The starting design is an antibody Fv modelled against an HTH gntR-type domain-containing protein from Bacillota. All structures and outcomes here are computed predictions, not assay results.

Target: MIISINEMSEIPIYQQIRNQIVQGISDGRLSPGEQLPTVRGLAEEIGINSMTVNKAYSLLKQEGYIFADRRSGARVRKEFAVTKGLSEKSKELLQQIISEAKVSGMTKEEFFEICGKLYE

Starting design: VH: QVQLQESGPGLVKPSETLSLTCTVSGGFTSKGRYSWVRQPPGKGLEWIGYIFARGNTSYNPSLKSRLTISVDMSKSQFSLTLSSATAADTAVYYCARFSYSGRDILGNYWGQGTLVTVSS VL: DIVMTQSPLSLPVTPGEPASISCRSSQSLEDIDGDYVLAWYLQKPGQSPQLLIYLADNRASGVPDRFSGSGSGTDFTLKISRVEAEDVGVYYCMQDFQDPHTFGQGTRLEIK

Computed backbone of the complex, before any changes:
Amino acid sequence: MIISINEMSEIPIYQQIRNQIVQGISDGRLSPGEQLPTVRGLAEEIGINSMTVNKAYSLLKQEGYIFADRRSGARVRKEFAVTKGLSEKSKELLQQIISEAKVSGMTKEEFFEICGKLYE
Amino acid sequence: QVQLQESGPGLVKPSETLSLTCTVSGGFTSKGRYSWVRQPPGKGLEWIGYIFARGNTSYNPSLKSRLTISVDMSKSQFSLTLSSATAADTAVYYCARFSYSGRDILGNYWGQGTLVTVSS
Amino acid sequence: DIVMTQSPLSLPVTPGEPASISCRSSQSLEDIDGDYVLAWYLQKPGQSPQLLIYLADNRASGVPDRFSGSGSGTDFTLKISRVEAEDVGVYYCMQDFQDPHTFGQGTRLEIK
């Protein structure tokens, strides 16, 4: 698994890991049911302490992207929650992005075009 | 068969820098943590810190202000410096390498240890 | 820092008898994989530490089967089913669940 850490970023490292795994799932680079590296294995691979990876995996499990237990380890879920849509936290972030776009003078059509490109 | 060997001066004067090198025979890999541990005479083990082959470090907070661990991949070596040495730094210093593959241990290797005495 | 507390600190044992060493951590050592990230080391007189048990209950290669580890959460135990003369030394538990890595105080096993 290829994870890139930017230590100069304002985004905490555990969040960077979580974001890149979610992106990998959405892009098909991580398949449903795919085995993730162990916490210690990934930590050694990217050169960070294992507690940071453990926090990222715990967050991914809590958010429903992965399943993790002693028997199977950490795996991408084969079936995500059918309750589709964004978490409340994600909706709040999206509203913040929309508000910034409106203040900058971006039209609805311009915003939707950006969204369409990112969705593909 | 990985082997680790500590080297460096056995006697260091107070206020000077304690400096040790660990040479890793049998393959210095991009995986695993390359660690320093010390043991004052008659006392228990104290973790000093580690370095990944890619250069990222983690230090014991009690030593962090005086401590540097570095790696030289071309020489298959990693090194320890501890500035402003005091008598409290007198100990047997061990280098070690720890790594896992999933739930299996790939290797847990220790050097034979070297005594460093801080004395006038 | 996670504090590792061993008991007993001194353990005189008659050869052939069992021995048990306790290690308690100040917080859980369980990671998301369900592993308890705790190791047991033996340091024989004049030697480097050698790994006995990793991830709480896995015996390292070459370690006799009279050594076993158990426990979960914050409470861990090393057992020696039949102590032999070669088992003399100081036993340390160690966590590498989080930085800084920390050791217990050590348990000195001696033959009575």

Numbering is sequential along each chain. Binder residues are marked heavy or light; all others are the target's. In CDR-L1, light D31 and D35 form salt bridges with target R40, while light I32 lies against helical residues N54, Y57 and S58. Heavy Y100 also meets R40, and heavy F52 covers E44, G47 and I48. Each round mutates the template, the best design so far.

Problem 1. Do heavy F98H and light I32D make a better or a worse binder?

Solution. A worse one, by prediction. Light D32 gains a salt bridge to K61, but light D31 loses its bridge to R40. Heavy 98 only grazes E44 either way. Neither mutation can be blamed alone.

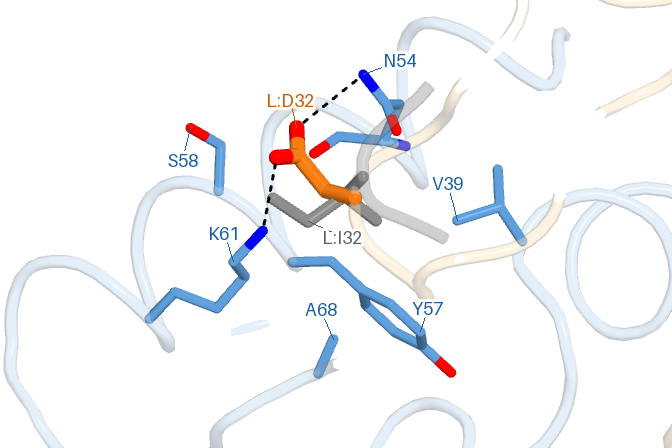
Light I32D near target N54 and K61, with the old side chain gray, the new orange and target residues blue. Each close-up shows one of several predicted models, with close polar atoms joined by dashes; some don't hold up in repeat predictions, and the text doesn't count them.

Problem 2. Classify light I32E as affinity-enhancing, affinity-reducing or neutral.

Solution. It is predicted to enhance affinity, and becomes the template. Glutamate keeps isoleucine's packing against N54, Y57 and S58, adding a hydrogen bond to S58 and a salt bridge to K61. Its methylenes probably preserve the fit while its carboxylate complements the lysine.

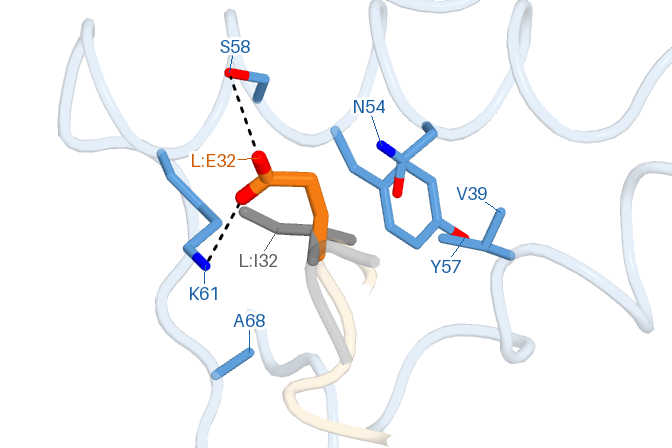
Light I32E beside target N54, S58 and K61.

Problem 3. Is binding impaired by heavy S99D with light G34Q and L55M?

Solution. Yes, severely in the model. Heavy 99 loses its hydrogen bond to E44, which plausibly repels the new aspartate. Light Q34 gains contact with A68 and D69, and light M55 trades a backbone bond to R70 for packing against R40.

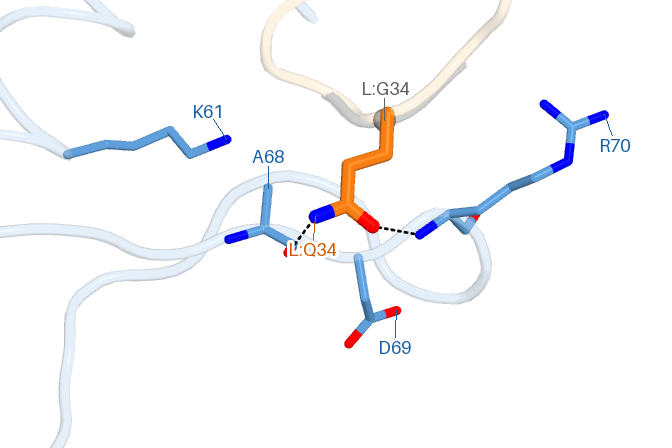
Light G34Q near target A68, D69 and R70.

Problem 4. Would light E32D bind any differently from the template?

Solution. Yes, more weakly, as computed. Aspartate keeps the K61 salt bridge but no longer packs against that lysine, and its side chain bonds to N54 instead of S58. With charge unchanged, reach appears to matter.

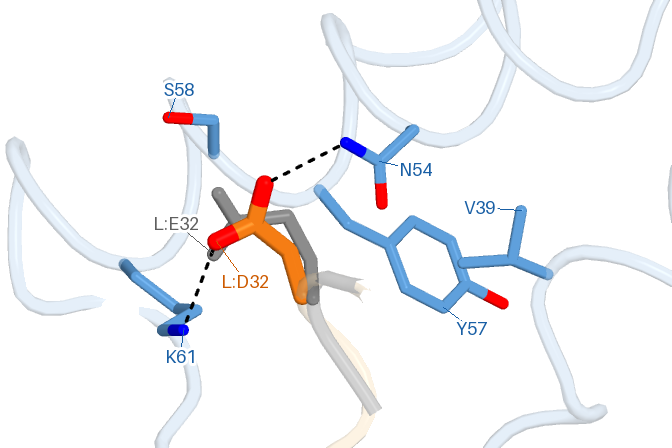
Light E32D beside target N54, S58 and K61.

Problem 5. Do light E32L and Q98E improve or worsen the binder?

Solution. They greatly worsen predicted binding. Leucine still rests against Y57 and S58 but cannot supply the K61 salt bridge or S58 hydrogen bond. Light 98 keeps touching M51, though its new charge may also cost something.

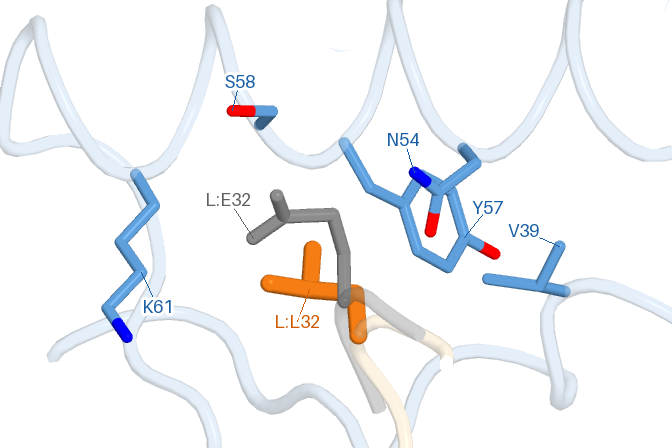
Light E32L near target Y57, S58 and K61.

Problem 6. Classify heavy S101E with light D33A and Y36N: enhancing, reducing or neutral?

Solution. Affinity-enhancing in the model, so all three carry forward. Light A33 leaves T38 and V39 for Y57 and a backbone bond with A74; a small nonpolar group may suit that aromatic neighbour. Light N36 largely releases R70, and heavy 101 still makes no steady contact. Elsewhere, heavy R33 gains a salt bridge to E44. The credit cannot be divided.

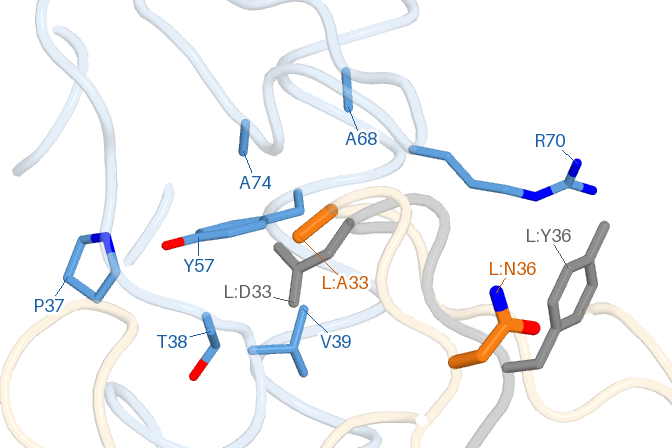
Light D33A and Y36N among target V39, Y57, R70 and A74.

Problem 7. Do heavy Y100R and light F97Q impair, preserve or enhance binding?

Solution. They sharply impair predicted binding, and the variant cannot be placed reliably. In the template, heavy Y100 lies against R40, G41 and E44, and light F97 against M51. Removing both rings and putting a positive charge near R40 may explain this.

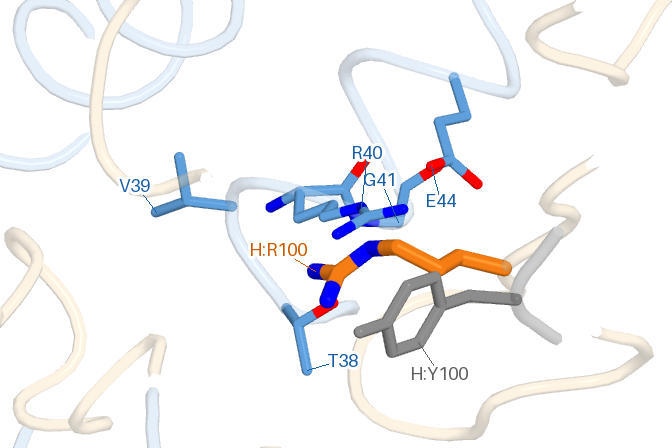
Heavy Y100R laid onto the earlier pose, near target R40 and E44.

Problem 8. Would heavy Y50W with light E32D change binding?

Solution. Yes, it is expected to be far weaker, with no trustworthy pose. Shortening light E32 is already unfavourable alone in round 4. Tryptophan might add crowding where heavy Y50 skims N49, but that is conjecture.

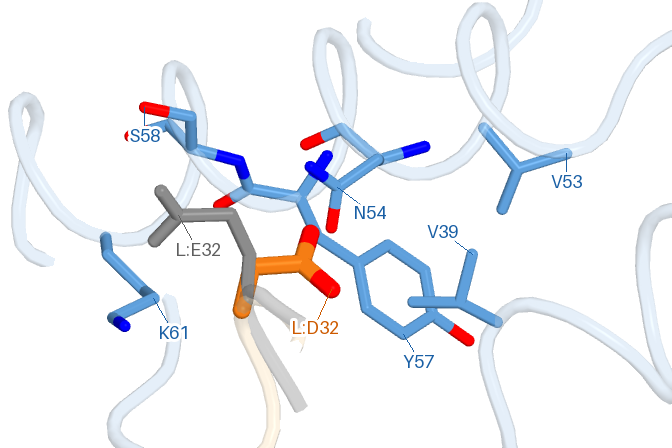
Light E32D laid onto the earlier pose, near target N54 and K61.

Problem 9. Is the binder better or worse with heavy N56Y, heavy R103Y and light D99K?

Solution. Much worse, by prediction. Heavy 56 exchanges hydrogen bonds to E7 and the G47 backbone for packing against I48 and N49, and light 99 loses its bond to N49. Heavy 103 keeps touching Q35 and T38, so the lost polar contacts seem the likelier cause.

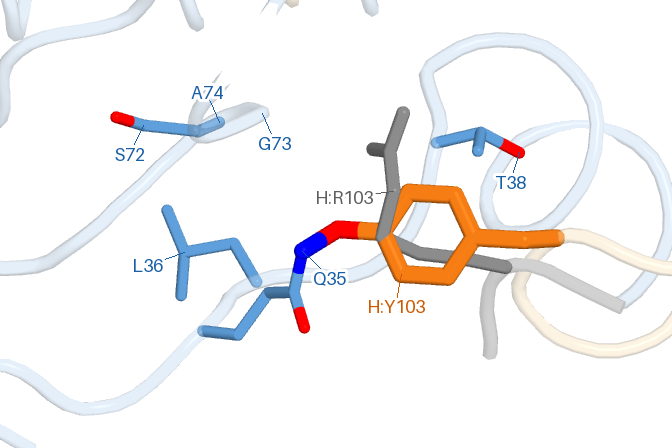
Heavy R103Y beside target Q35 and T38.

Problem 10. Is heavy K31M affinity-enhancing, affinity-reducing or neutral?

Solution. Strongly affinity-reducing, as modelled. The CDR-H1 lysine rests against E45, whereas methionine finds no lasting partner. Heavy R33 also loses its E44 salt bridge. A positive charge probably helps hold this loop against the acidic helix.

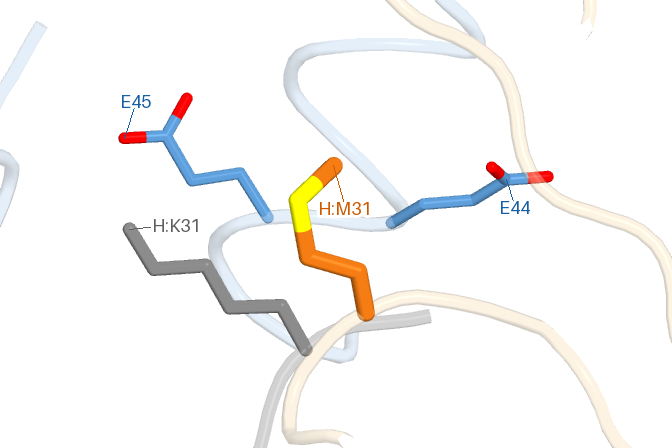
Heavy K31M near target E44 and E45.

Problem 11. Is binding impaired by light D99R?

Solution. Yes, predicted binding falls steeply, and no dependable pose emerges. The template's CDR-L3 aspartate hydrogen-bonds to N49. Together with the lysine in round 9, this suggests that long, positive side chains fit poorly here.

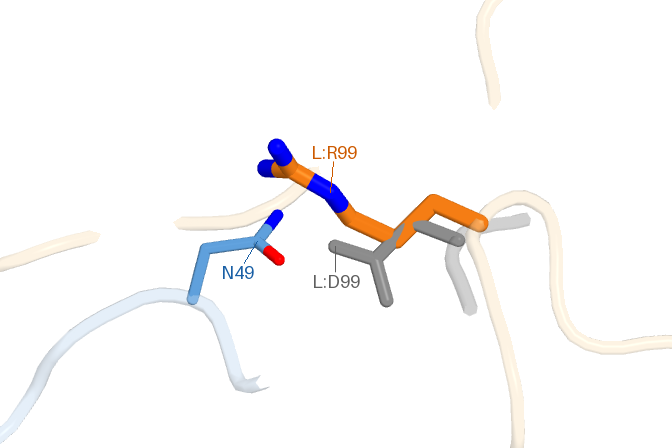
Light D99R laid onto the earlier pose, beside target N49.

Problem 12. Would heavy Y50R with light F97I bind any differently?

Solution. Yes, more weakly in the model. Light 97 loses its backbone bond to S50 and most contact with M51, a methionine that may prefer a flat ring. Heavy 50 stays marginal to N49, while heavy R54 loses its E7 salt bridge and two bonds to the target backbone.

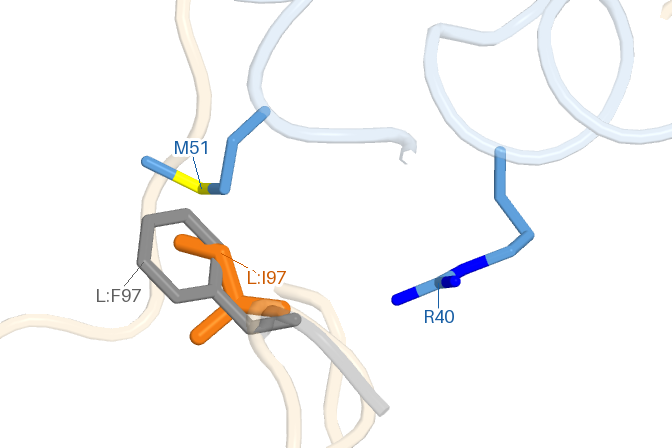
Light F97I near target R40 and M51.

Problem 13. Do heavy S99Y and G102N make a better or a worse binder?

Solution. A better one, by prediction, and both CDR-H3 mutations join the template. Heavy Y99 settles against E44, which serine hardly reaches, while heavy N102 only brushes T38. The added packing may outweigh light D96 losing its R40 salt bridge, but neither mutation is tested alone.

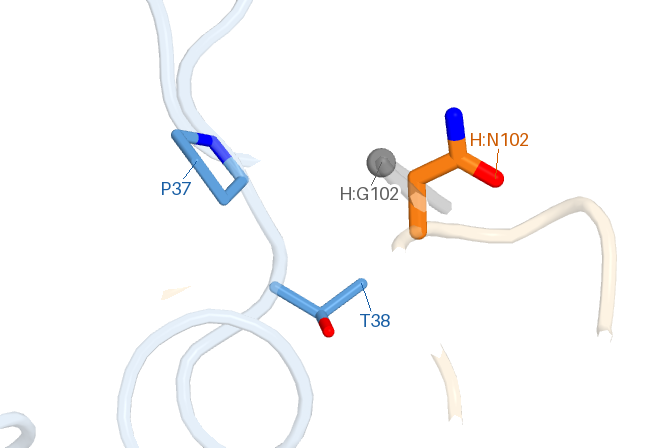
Heavy G102N beside target P37 and T38.

Problem 14. Classify the effect on affinity of heavy E101G with light E32I and N36Y.

Solution. It is computed to be affinity-reducing. Light I32 keeps most helix packing but gives up K61, and light A33 leaves Y57. Gains include light Y36 against R70 and a salt bridge from heavy K31 to E45, apparently too little to compensate.

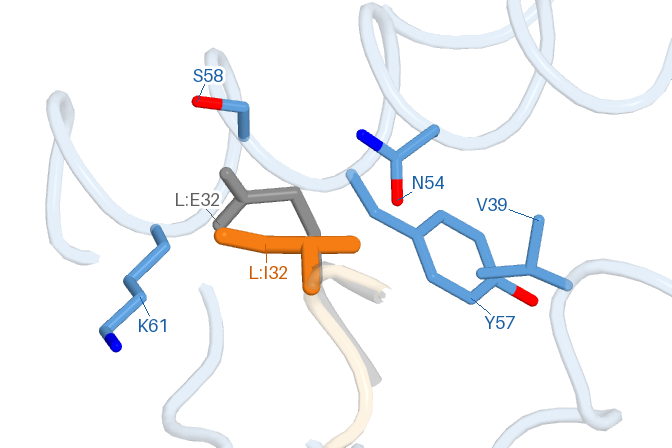
Light E32I near target Y57, S58 and K61.

Problem 15. Do heavy Y99W, Y100R and R103I impair, preserve or enhance binding?

Solution. They impair it in the model. All three lose packing: heavy 99 against E44, heavy 100 against R40 and heavy 103 against T38. Heavy 100 keeps its backbone bond to E44, so the cost probably lies in side-chain fit.

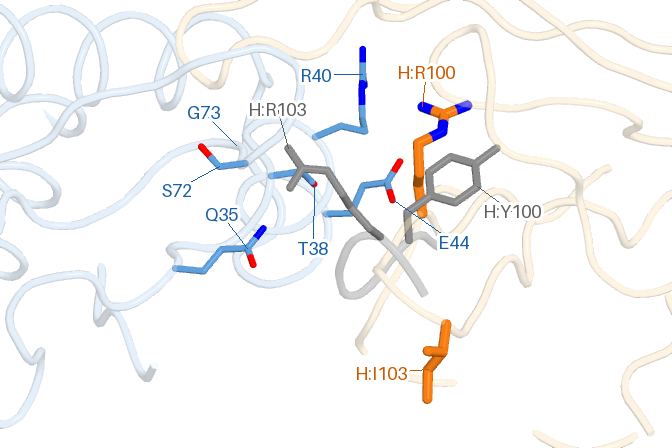
Heavy Y100R and R103I near target T38, R40 and E44.

Problem 16. Would heavy G32N, F52L and F98L alter binding?

Solution. Yes, it is predicted to be far weaker. Heavy 32 loses its backbone bond with E44, perhaps because that geometry needs glycine. Heavy L52 still reaches G47 and I48 but not E44, and heavy 98 remains peripheral.

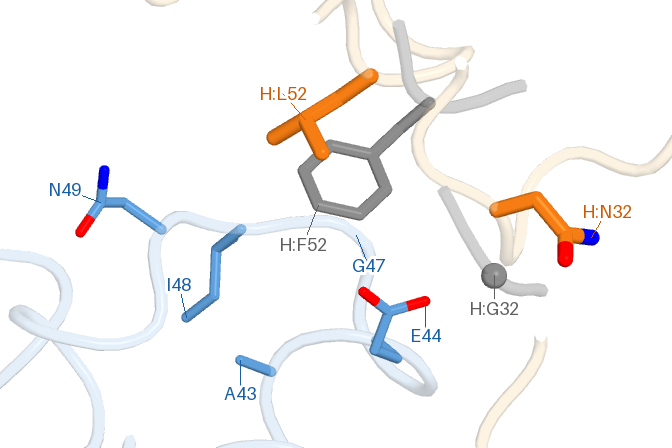
Heavy F52L and G32N near target E44, G47 and I48.

Problem 17. Is the binder better or worse with heavy R33D and F98Y?

Solution. Worse, as computed. Heavy R33 packs against R40 and E44, pairing with the glutamate despite the nearby positive charge. Aspartate pairs with R40 instead, but loses the packing and sits close to negative E44, seemingly a poor exchange. Heavy Y98 makes only glancing contact.

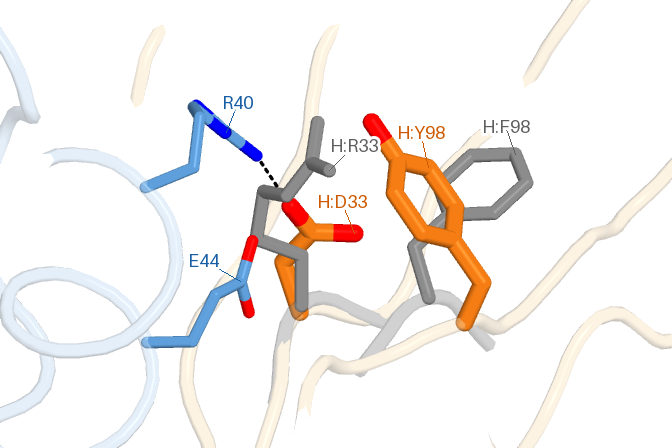
Heavy R33D and F98Y beside target R40 and E44.

The best design overall comes from round 13 and is predicted to bind far better than the start. It carries heavy S99Y, S101E and G102N with light I32E, D33A and Y36N.

Final design: VH: QVQLQESGPGLVKPSETLSLTCTVSGGFTSKGRYSWVRQPPGKGLEWIGYIFARGNTSYNPSLKSRLTISVDMSKSQFSLTLSSATAADTAVYYCARFYYENRDILGNYWGQGTLVTVSS VL: DIVMTQSPLSLPVTPGEPASISCRSSQSLEDEAGDNVLAWYLQKPGQSPQLLIYLADNRASGVPDRFSGSGSGTDFTLKISRVEAEDVGVYYCMQDFQDPHTFGQGTRLEIK

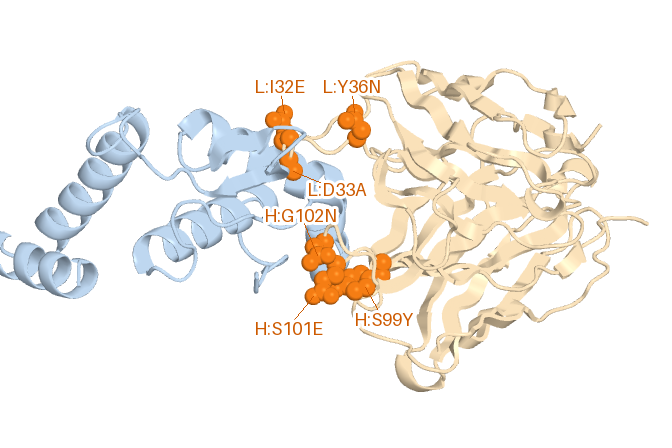
The final complex, with the target pale blue, the binder pale orange and side chains changed from the start as orange spheres.

The predictions favor a binder that holds two helical patches. Along target S50 to K61, the clearest preference is glutamate at light 32, long enough to pack and charged to pair with K61. Light A33 meets Y57, aromatic light F97 covers M51, and short, acidic light D99 bonds to neighbouring N49. Around target R40 to E45, the models favor positive heavy K31 and R33 flanking glycine, with aromatic rings at heavy 52, 99 and 100, though most of this evidence comes from combined mutations.

They disfavor shortening or neutralizing light E32, placing a positive charge at light 99 or heavy 100, and swapping heavy K31 for methionine. A new salt bridge is not enough to justify a mutation: it must be weighed against the packing and hydrogen bonds it displaces.